Q: The target is a bacterial DapH/DapD/GlmU-related protein.

Target sequence: SGHPIDFERRNQGLEYAYPIVVGDNVWIGAGVQVMPGVTIGSNVVIGSGSIVTKNIPSNSVAVGNPCKVIRQITDDDRRKNWDR

Starting minibinder: GIPVELRNLDPDEITLEPEQLSDDTVRVRITANSPEPVSVDLNLDGKASFQIPVLEPDDPDEPPRALLEFKIKDPSKIVTVTASVVS

This is the structural model for those sequences.
């Protein structure tokens, strides 16, 4: 076949390989799509059917198309609301 | 090693390759035979089920791929990544 190719293709590959980054304690409902390059933080809830096109900060509840944060999650909020 | 279990439900269509990027960060490279989306279940401390578009690069010698990164905060727990092609 051929020699290994050492040229600008590796740089182009970086452009096309935008990682999706997901933090811990992330809950995502059914039918959600996450676009390349999106970072989802930790302690996040994403509602079913959402289309995630932008980063979602930690401690968020987000829904929709496009997905948007609708409220924040606090430590007290986690103890009171999610434990139920 | 990293306590990560990879479950490839469509091994003829996609390839999953793990890579440890740091003490607590793992990347899973998803390479596909076609640019169809890949369904992923990530069982970290939560339950994340989502679809990832697999990007088709301009270079025809490069296969379509997606990259998934996550942090493992508790190495005593097994993280499972399950993947399949969305049909």
């Amino acid at each position: 076949s051929g020699h290994p190719i050492d040229f600008e293709r590796r740089n182009q590959g970086l452009e096309y390989a935008y990682p999706i980054v997901v933090g811990d304690n992330v809950w995502i409902g059914a039918g959600v799509q996450v676009m390349p390059g999106v970072t989802i933080g930790s302690n996040v809830v994403i509602g079913s059917g959402s289309i995630v096109t932008k980063n979602i900060p930690s401690n968020s509840v987000a829904v929709g198309n496009p997905c948007k944060v609708i409220r924040q999650i606090t430590d007290d909020d986690r103890r009171k609301n999610w434990d139920r | 090693g990293i306590p990560v279990e990879l479950r490839n439900l469509d091994p003829d269509e996609i390839t999953l390759e793990p890579e440890q990027l740091s003490d607590d960060t793992v990347r899973v490279r998803i390479t596909a035979n076609s640019p169809e989306p890949v369904s992923v279940d990530l069982n970290l401390d939560g339950k994340a089920s989502f679809q990832i578009p697999v990007l088709e690069p301009d270079d025809p010698d490069e296969p379509p791929r997606a990259l998934l990164e996550f942090k493992i905060k508790d190495p005593s727990k097994i993280v499972t990544v399950t993947a399949s092609v969305v049909s």

A: Every effect described here comes from computed structures and scores, and none has been confirmed by experiment.

Q: The first mutant is F50T/Q51M/F70V. On the binder, F50 rests against target I28, V32 and V34, Q51 makes backbone hydrogen bonds with V32 and V34, and F70 grazes V22. What happens?

A: It is a large predicted loss, with no reliable binding position, so the start remains the current lead. Threonine may be too small and polar for that hydrophobic patch, though the mutations can't be separated.

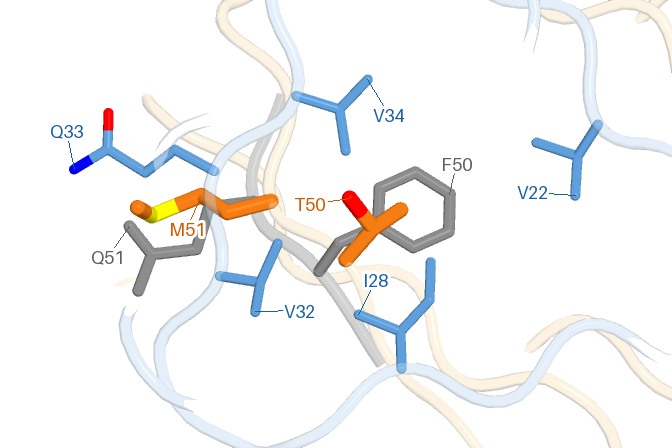
F50T and Q51M overlaid on the earlier pose near target I28, V32 and V34, with old side chains gray, new ones orange and target residues blue. Dashes in these pictures mark polar contacts in a single prediction; the discussion ignores those that don't recur across predictions.

Q: What about F50A/F70Y, at the same two phenylalanines?

A: This is far inferior by the score, and its placement is uncertain too. Alanine probably leaves the patch uncovered, but position 70 changes as well.

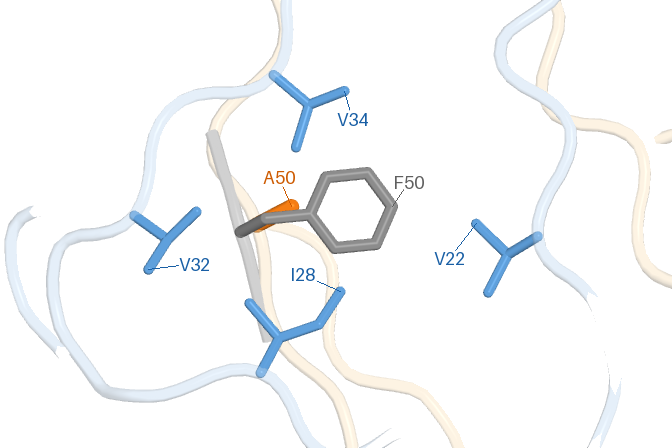
F50A beside target V22, I28, V32 and V34.

Q: Binder D59, in a loop, forms a salt bridge with target R9. How does D59W do?

A: A large loss is predicted, with no dependable pose. Tryptophan cannot pair with arginine's charge as aspartate does, and its bulk may also disturb the loop.

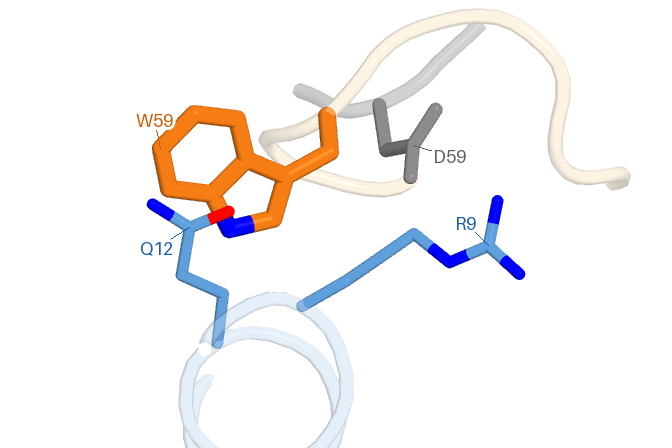
D59W overlaid on the earlier pose near target R9 and Q12.

Q: R65 lies on a binder strand and brushes target A17. What does R65M do?

A: It brings a predicted gain and becomes the current lead. The contacts don't show why: M65 has no consistent partner, and a few interactions elsewhere disappear. One of those is the close approach of binder D45 to target D24, two like charges.

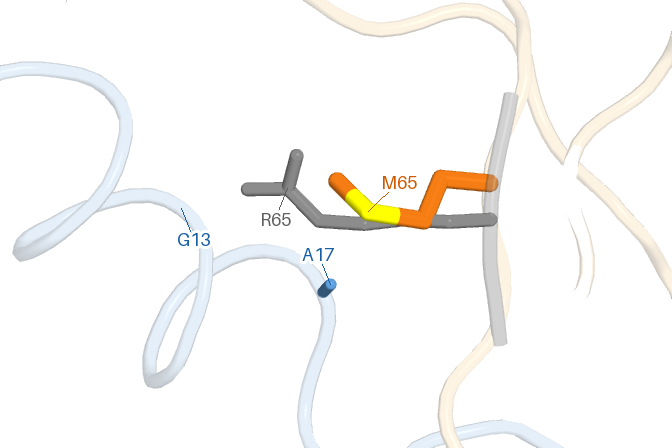
R65M near target G13 and A17.

Q: And K47A? This strand lysine makes a backbone hydrogen bond with target I28.

A: The mutant is inferior to the current lead. The backbone bond survives, which suggests the side chain matters. In the starting design, it lies against target W27.

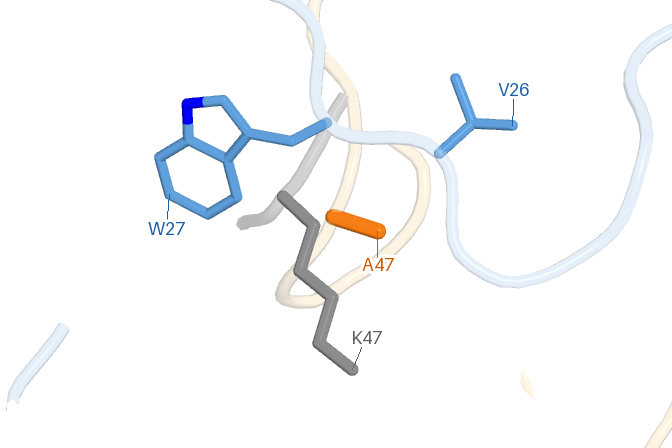
K47A beside target V26 and W27.

Q: Take P57G/F70I/I72V. Loop residue P57 skims target Y16, F70 skims V22, and I72, in another loop, has no regular partner.

A: These are superior by the score, and all three enter the current lead. G57 and I70 keep the light contacts, while V72 just reaches target D24. Binder L42 and L44 now meet target V22 and D24, respectively. Smaller side chains may let this edge settle closer, but no one mutation can be credited.

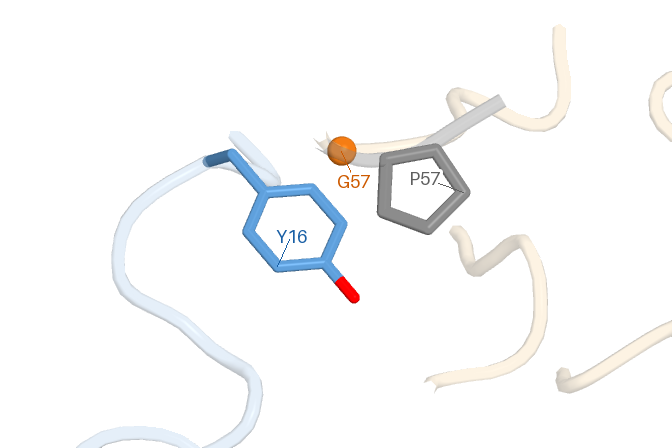
P57G near target Y16.

Q: What of E62M/M65K? Loop residue E62 now has no steady partner, and M65 sits against target A17.

A: The prediction is a large loss. The binder shifts, M62 grazes target Q12 and G13, and K65 lets go of A17. Restoring a positive charge at 65 may be part of the cost.

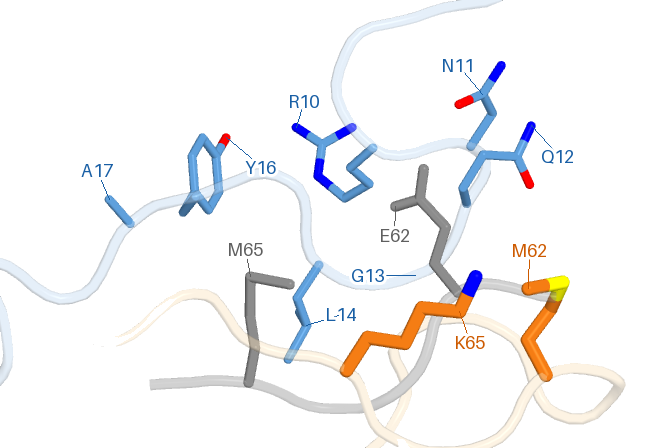
E62M and M65K near target R10 through L14, Y16 and A17.

Q: D41H/I78L changes a strand residue and a loop residue, neither in steady contact with the target. What is the result?

A: A predicted gain, and the current lead takes both. Neither new side chain engages the target, so the effect is presumably indirect. Binder L44 moves from target D24 to V22, a better chemical match, displacing L42 as its partner, and binder D45 is no longer close to D24.

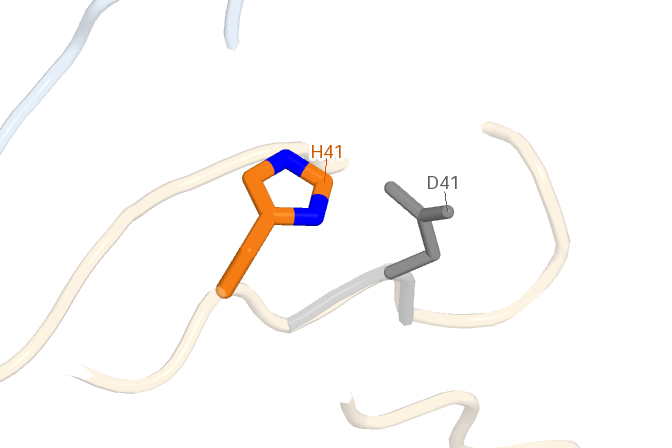
D41H, with the old binder overlaid on the new pose and no target residue near enough to draw.

Q: How about E62Y/V72F/K73E? E62 has no stable contact, V72 grazes target D24, and K73 lies against D24 with a hydrogen bond from its backbone.

A: The score falls steeply and the pose becomes unreliable. A bulky ring and a new negative charge beside D24 are plausible causes, but Y62 could also contribute.

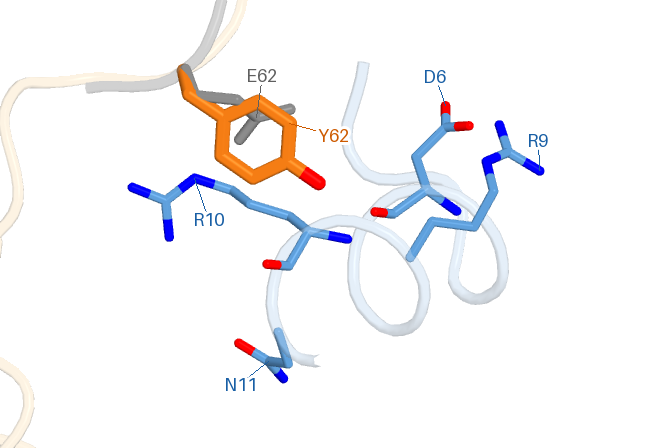
E62Y overlaid on the earlier pose near target D6, R9, R10 and N11.

Q: L44R/A48P/S49D alters three strand positions. L44 contacts target V22, A48 contacts I28, and S49 bonds to the I28 backbone.

A: That mutant is far inferior. R44 gains a salt bridge with target D24 and a hydrogen bond to the G23 backbone. However, P48 and D49 only brush I28, the backbone bond from 49 is gone, and binder F50 loses V32. Proline, rigid and without an amide hydrogen, likely distorts the strand.

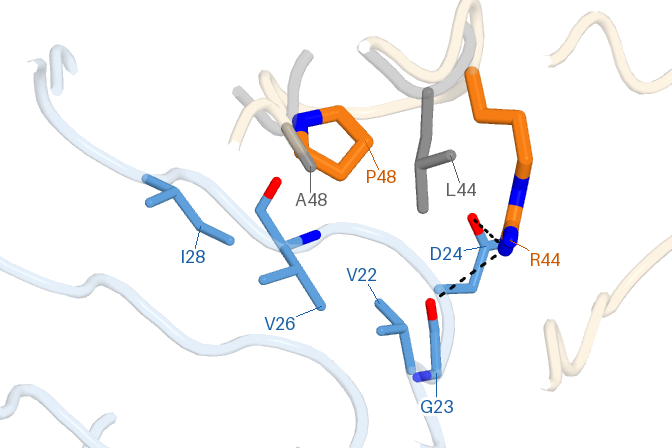
L44R and A48P near target V22, G23, D24, V26 and I28, with the old binder overlaid on the new pose.

Q: And S49D/L55A? S49 has that backbone bond, and L55 lightly touches target P36.

A: The score is essentially unchanged, so the current lead stays. D49 keeps the bond, and A55 loses a marginal contact. This points to P48 or R44 as the previous mutant's problem.

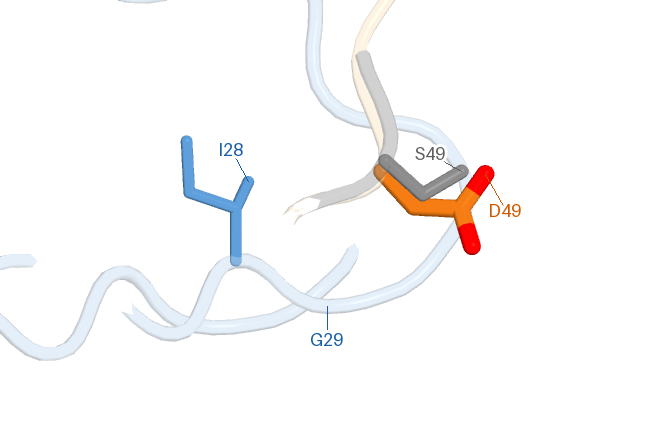
S49D beside target I28 and G29.

Q: M65R/I70F restores two starting residues, where the current lead grazes target A17 and V22. How does it compare?

A: It gives a large predicted loss. R65 brushes target L14 and E15 instead, and F70 still skims V22. Binder L44 loses V22, L67 loses A17, and K71 loses its backbone bond with D24. This fits the earlier gains from replacing these residues.

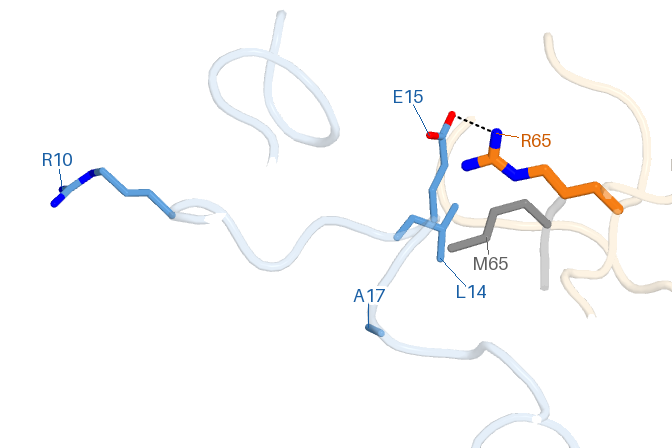
M65R near target R10, L14, E15 and A17.

Q: Consider R29Y/L68A/I70L, all on strands. R29 has no lasting target contact, L68 grazes I20 and V22, and I70 grazes V22.

A: By the score it is much inferior. Y29 finds no partner, A68 reaches only I20, and L70 still brushes V22. Binder S49 also loses its bond to target I28. Shrinking L68 may loosen the packing that holds the binder's strands in place.

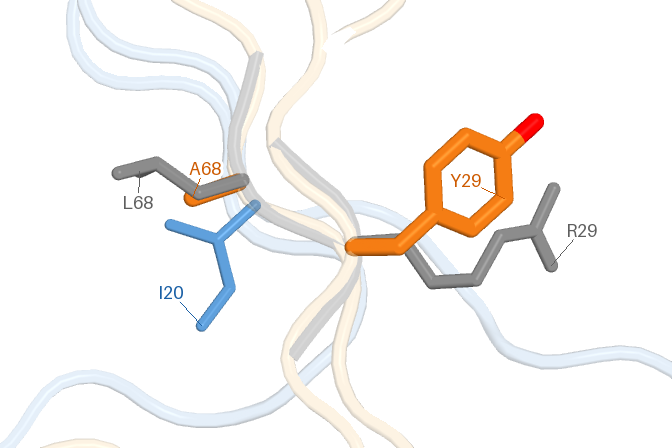
R29Y and L68A, with target I20 and the old binder overlaid on the new pose.

Q: What about Q51D/E62P? Q51 bonds through its backbone to target V32 and V34, and E62 has no fixed partner.

A: The prediction hardly moves, and neither is kept. D51 retains both bonds, which don't need a particular side chain. P62 meets target Y16 without a net benefit.

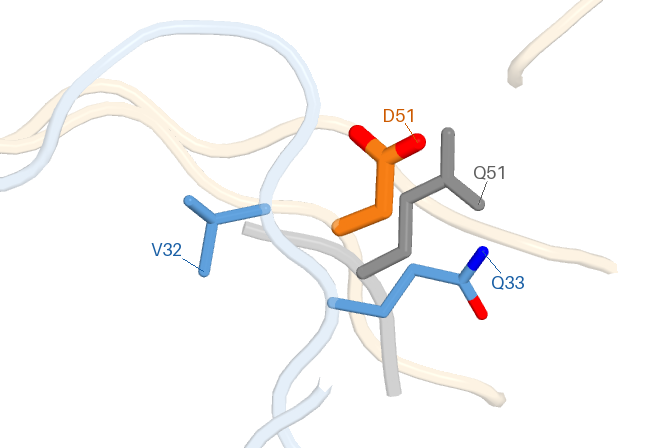
Q51D beside target V32 and Q33.

Q: In I52W/L67Y, I52 rests on target I20, while L67 covers A17 and P19 and bonds to the I20 backbone. What follows?

A: A large predicted loss, with no trustworthy pose. Either aromatic ring could be too big for a spot that an aliphatic side chain fills.

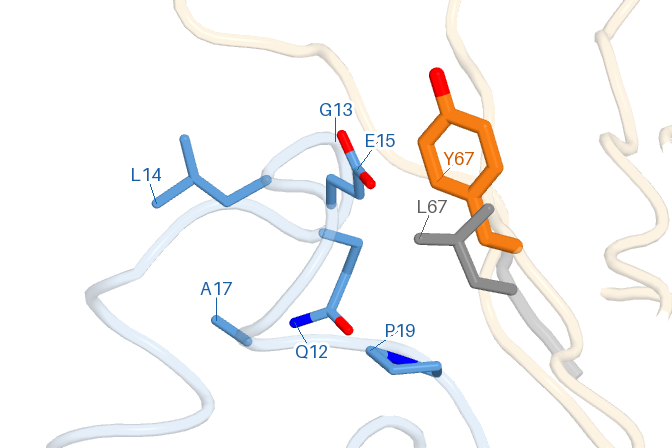
L67Y near target Q12 through E15, A17 and P19.

Q: Strand residue R27 makes no steady contact with the target. How does R27F fare?

A: It is far inferior to the current lead. F27 has no steady contact either, and binder L68 even settles onto target I20, so the contacts leave this unexplained.

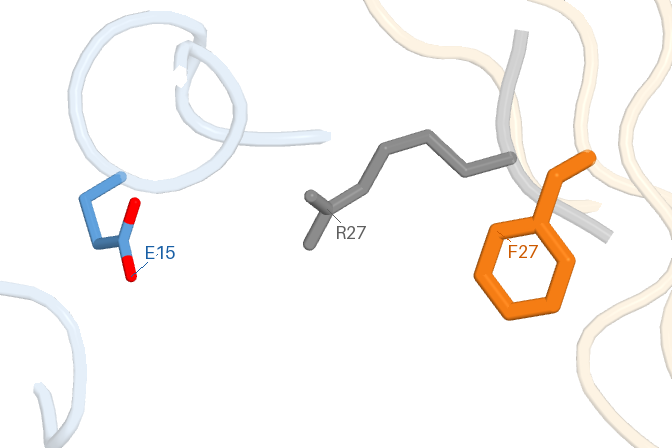
R27F with target E15.

Q: And F50M/K73D? F50 spans target I28, V32 and V34, and K73 touches and hydrogen-bonds to D24.

A: It scores about level, and the current lead is retained. M50 keeps only V34, but a long hydrophobic side chain seems sufficient. D73 preserves the backbone-mediated bond despite the like charge of D24, which weakens the case against a negative charge here.

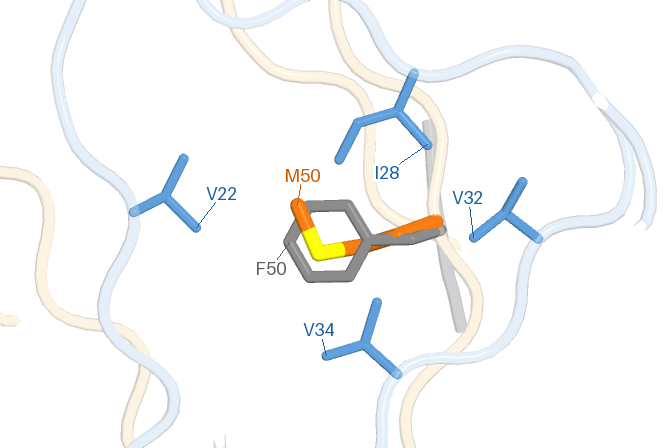
F50M beside target V22, I28, V32 and V34.

Q: What does F50Y/L67I do? F50 covers that same patch, and L67 contacts target A17, P19 and I20.

A: The predicted loss is large, and the binder has no well-defined placement. Tyrosine may bury a hydroxyl among hydrophobic residues, or isoleucine's branching may fit poorly at 67.

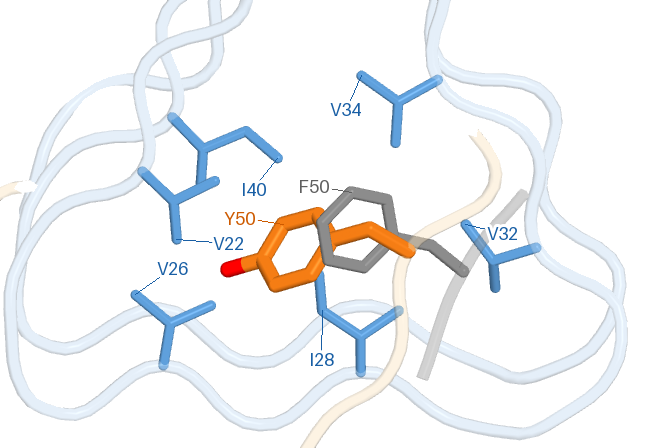
F50Y overlaid on the earlier pose near target V22, V26, I28, V32, V34 and I40.

Q: Which design is best overall?

A: The one carrying D41H/P57G/R65M/F70I/I72V/I78L. It is far superior to the start by the score, with a confidently predicted interface.

Final sequence: GIPVELRNLDPDEITLEPEQLSDDTVRVRITANSPEPVSVHLNLDGKASFQIPVLEGDDPDEPPMALLEIKVKDPSKLVTVTASVVS

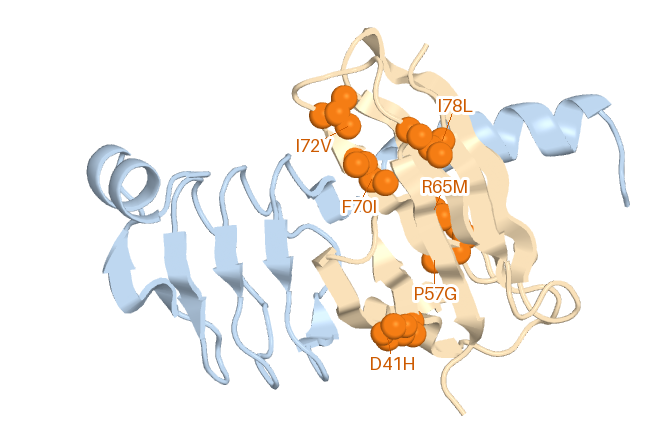
The final complex, with the target pale blue, the binder pale orange and side chains that differ from the start as orange spheres.

Q: What does this target want from a binder?

A: The predictions favor two strands pairing with its backbone. Binder K47, S49 and Q51 bond to target I28, V32 and V34, while binder L67, E69 and K71 bond to target I20, V22 and D24. Positions 49 and 51 tolerate aspartate, as does 73, whose backbone also bonds to D24.

Hydrophobic side chains supply the packing: phenylalanine or methionine at 50 over the I28, V32 and V34 patch, L44 on V22, A48 on I28, I52 on I20, P53 on P36, and L67 on A17 and P19. Lysine at 47, beside target W27, is favored over alanine, and methionine at 65 over arginine.

The predictions argue against D59W and R27F, each tested alone. From combined mutations, and so less certainly, they disfavor small or hydroxyl-bearing residues at 50, proline at 48, lysine at 65, alanine at 68, and aromatic rings at 52, 67, 70 and 72.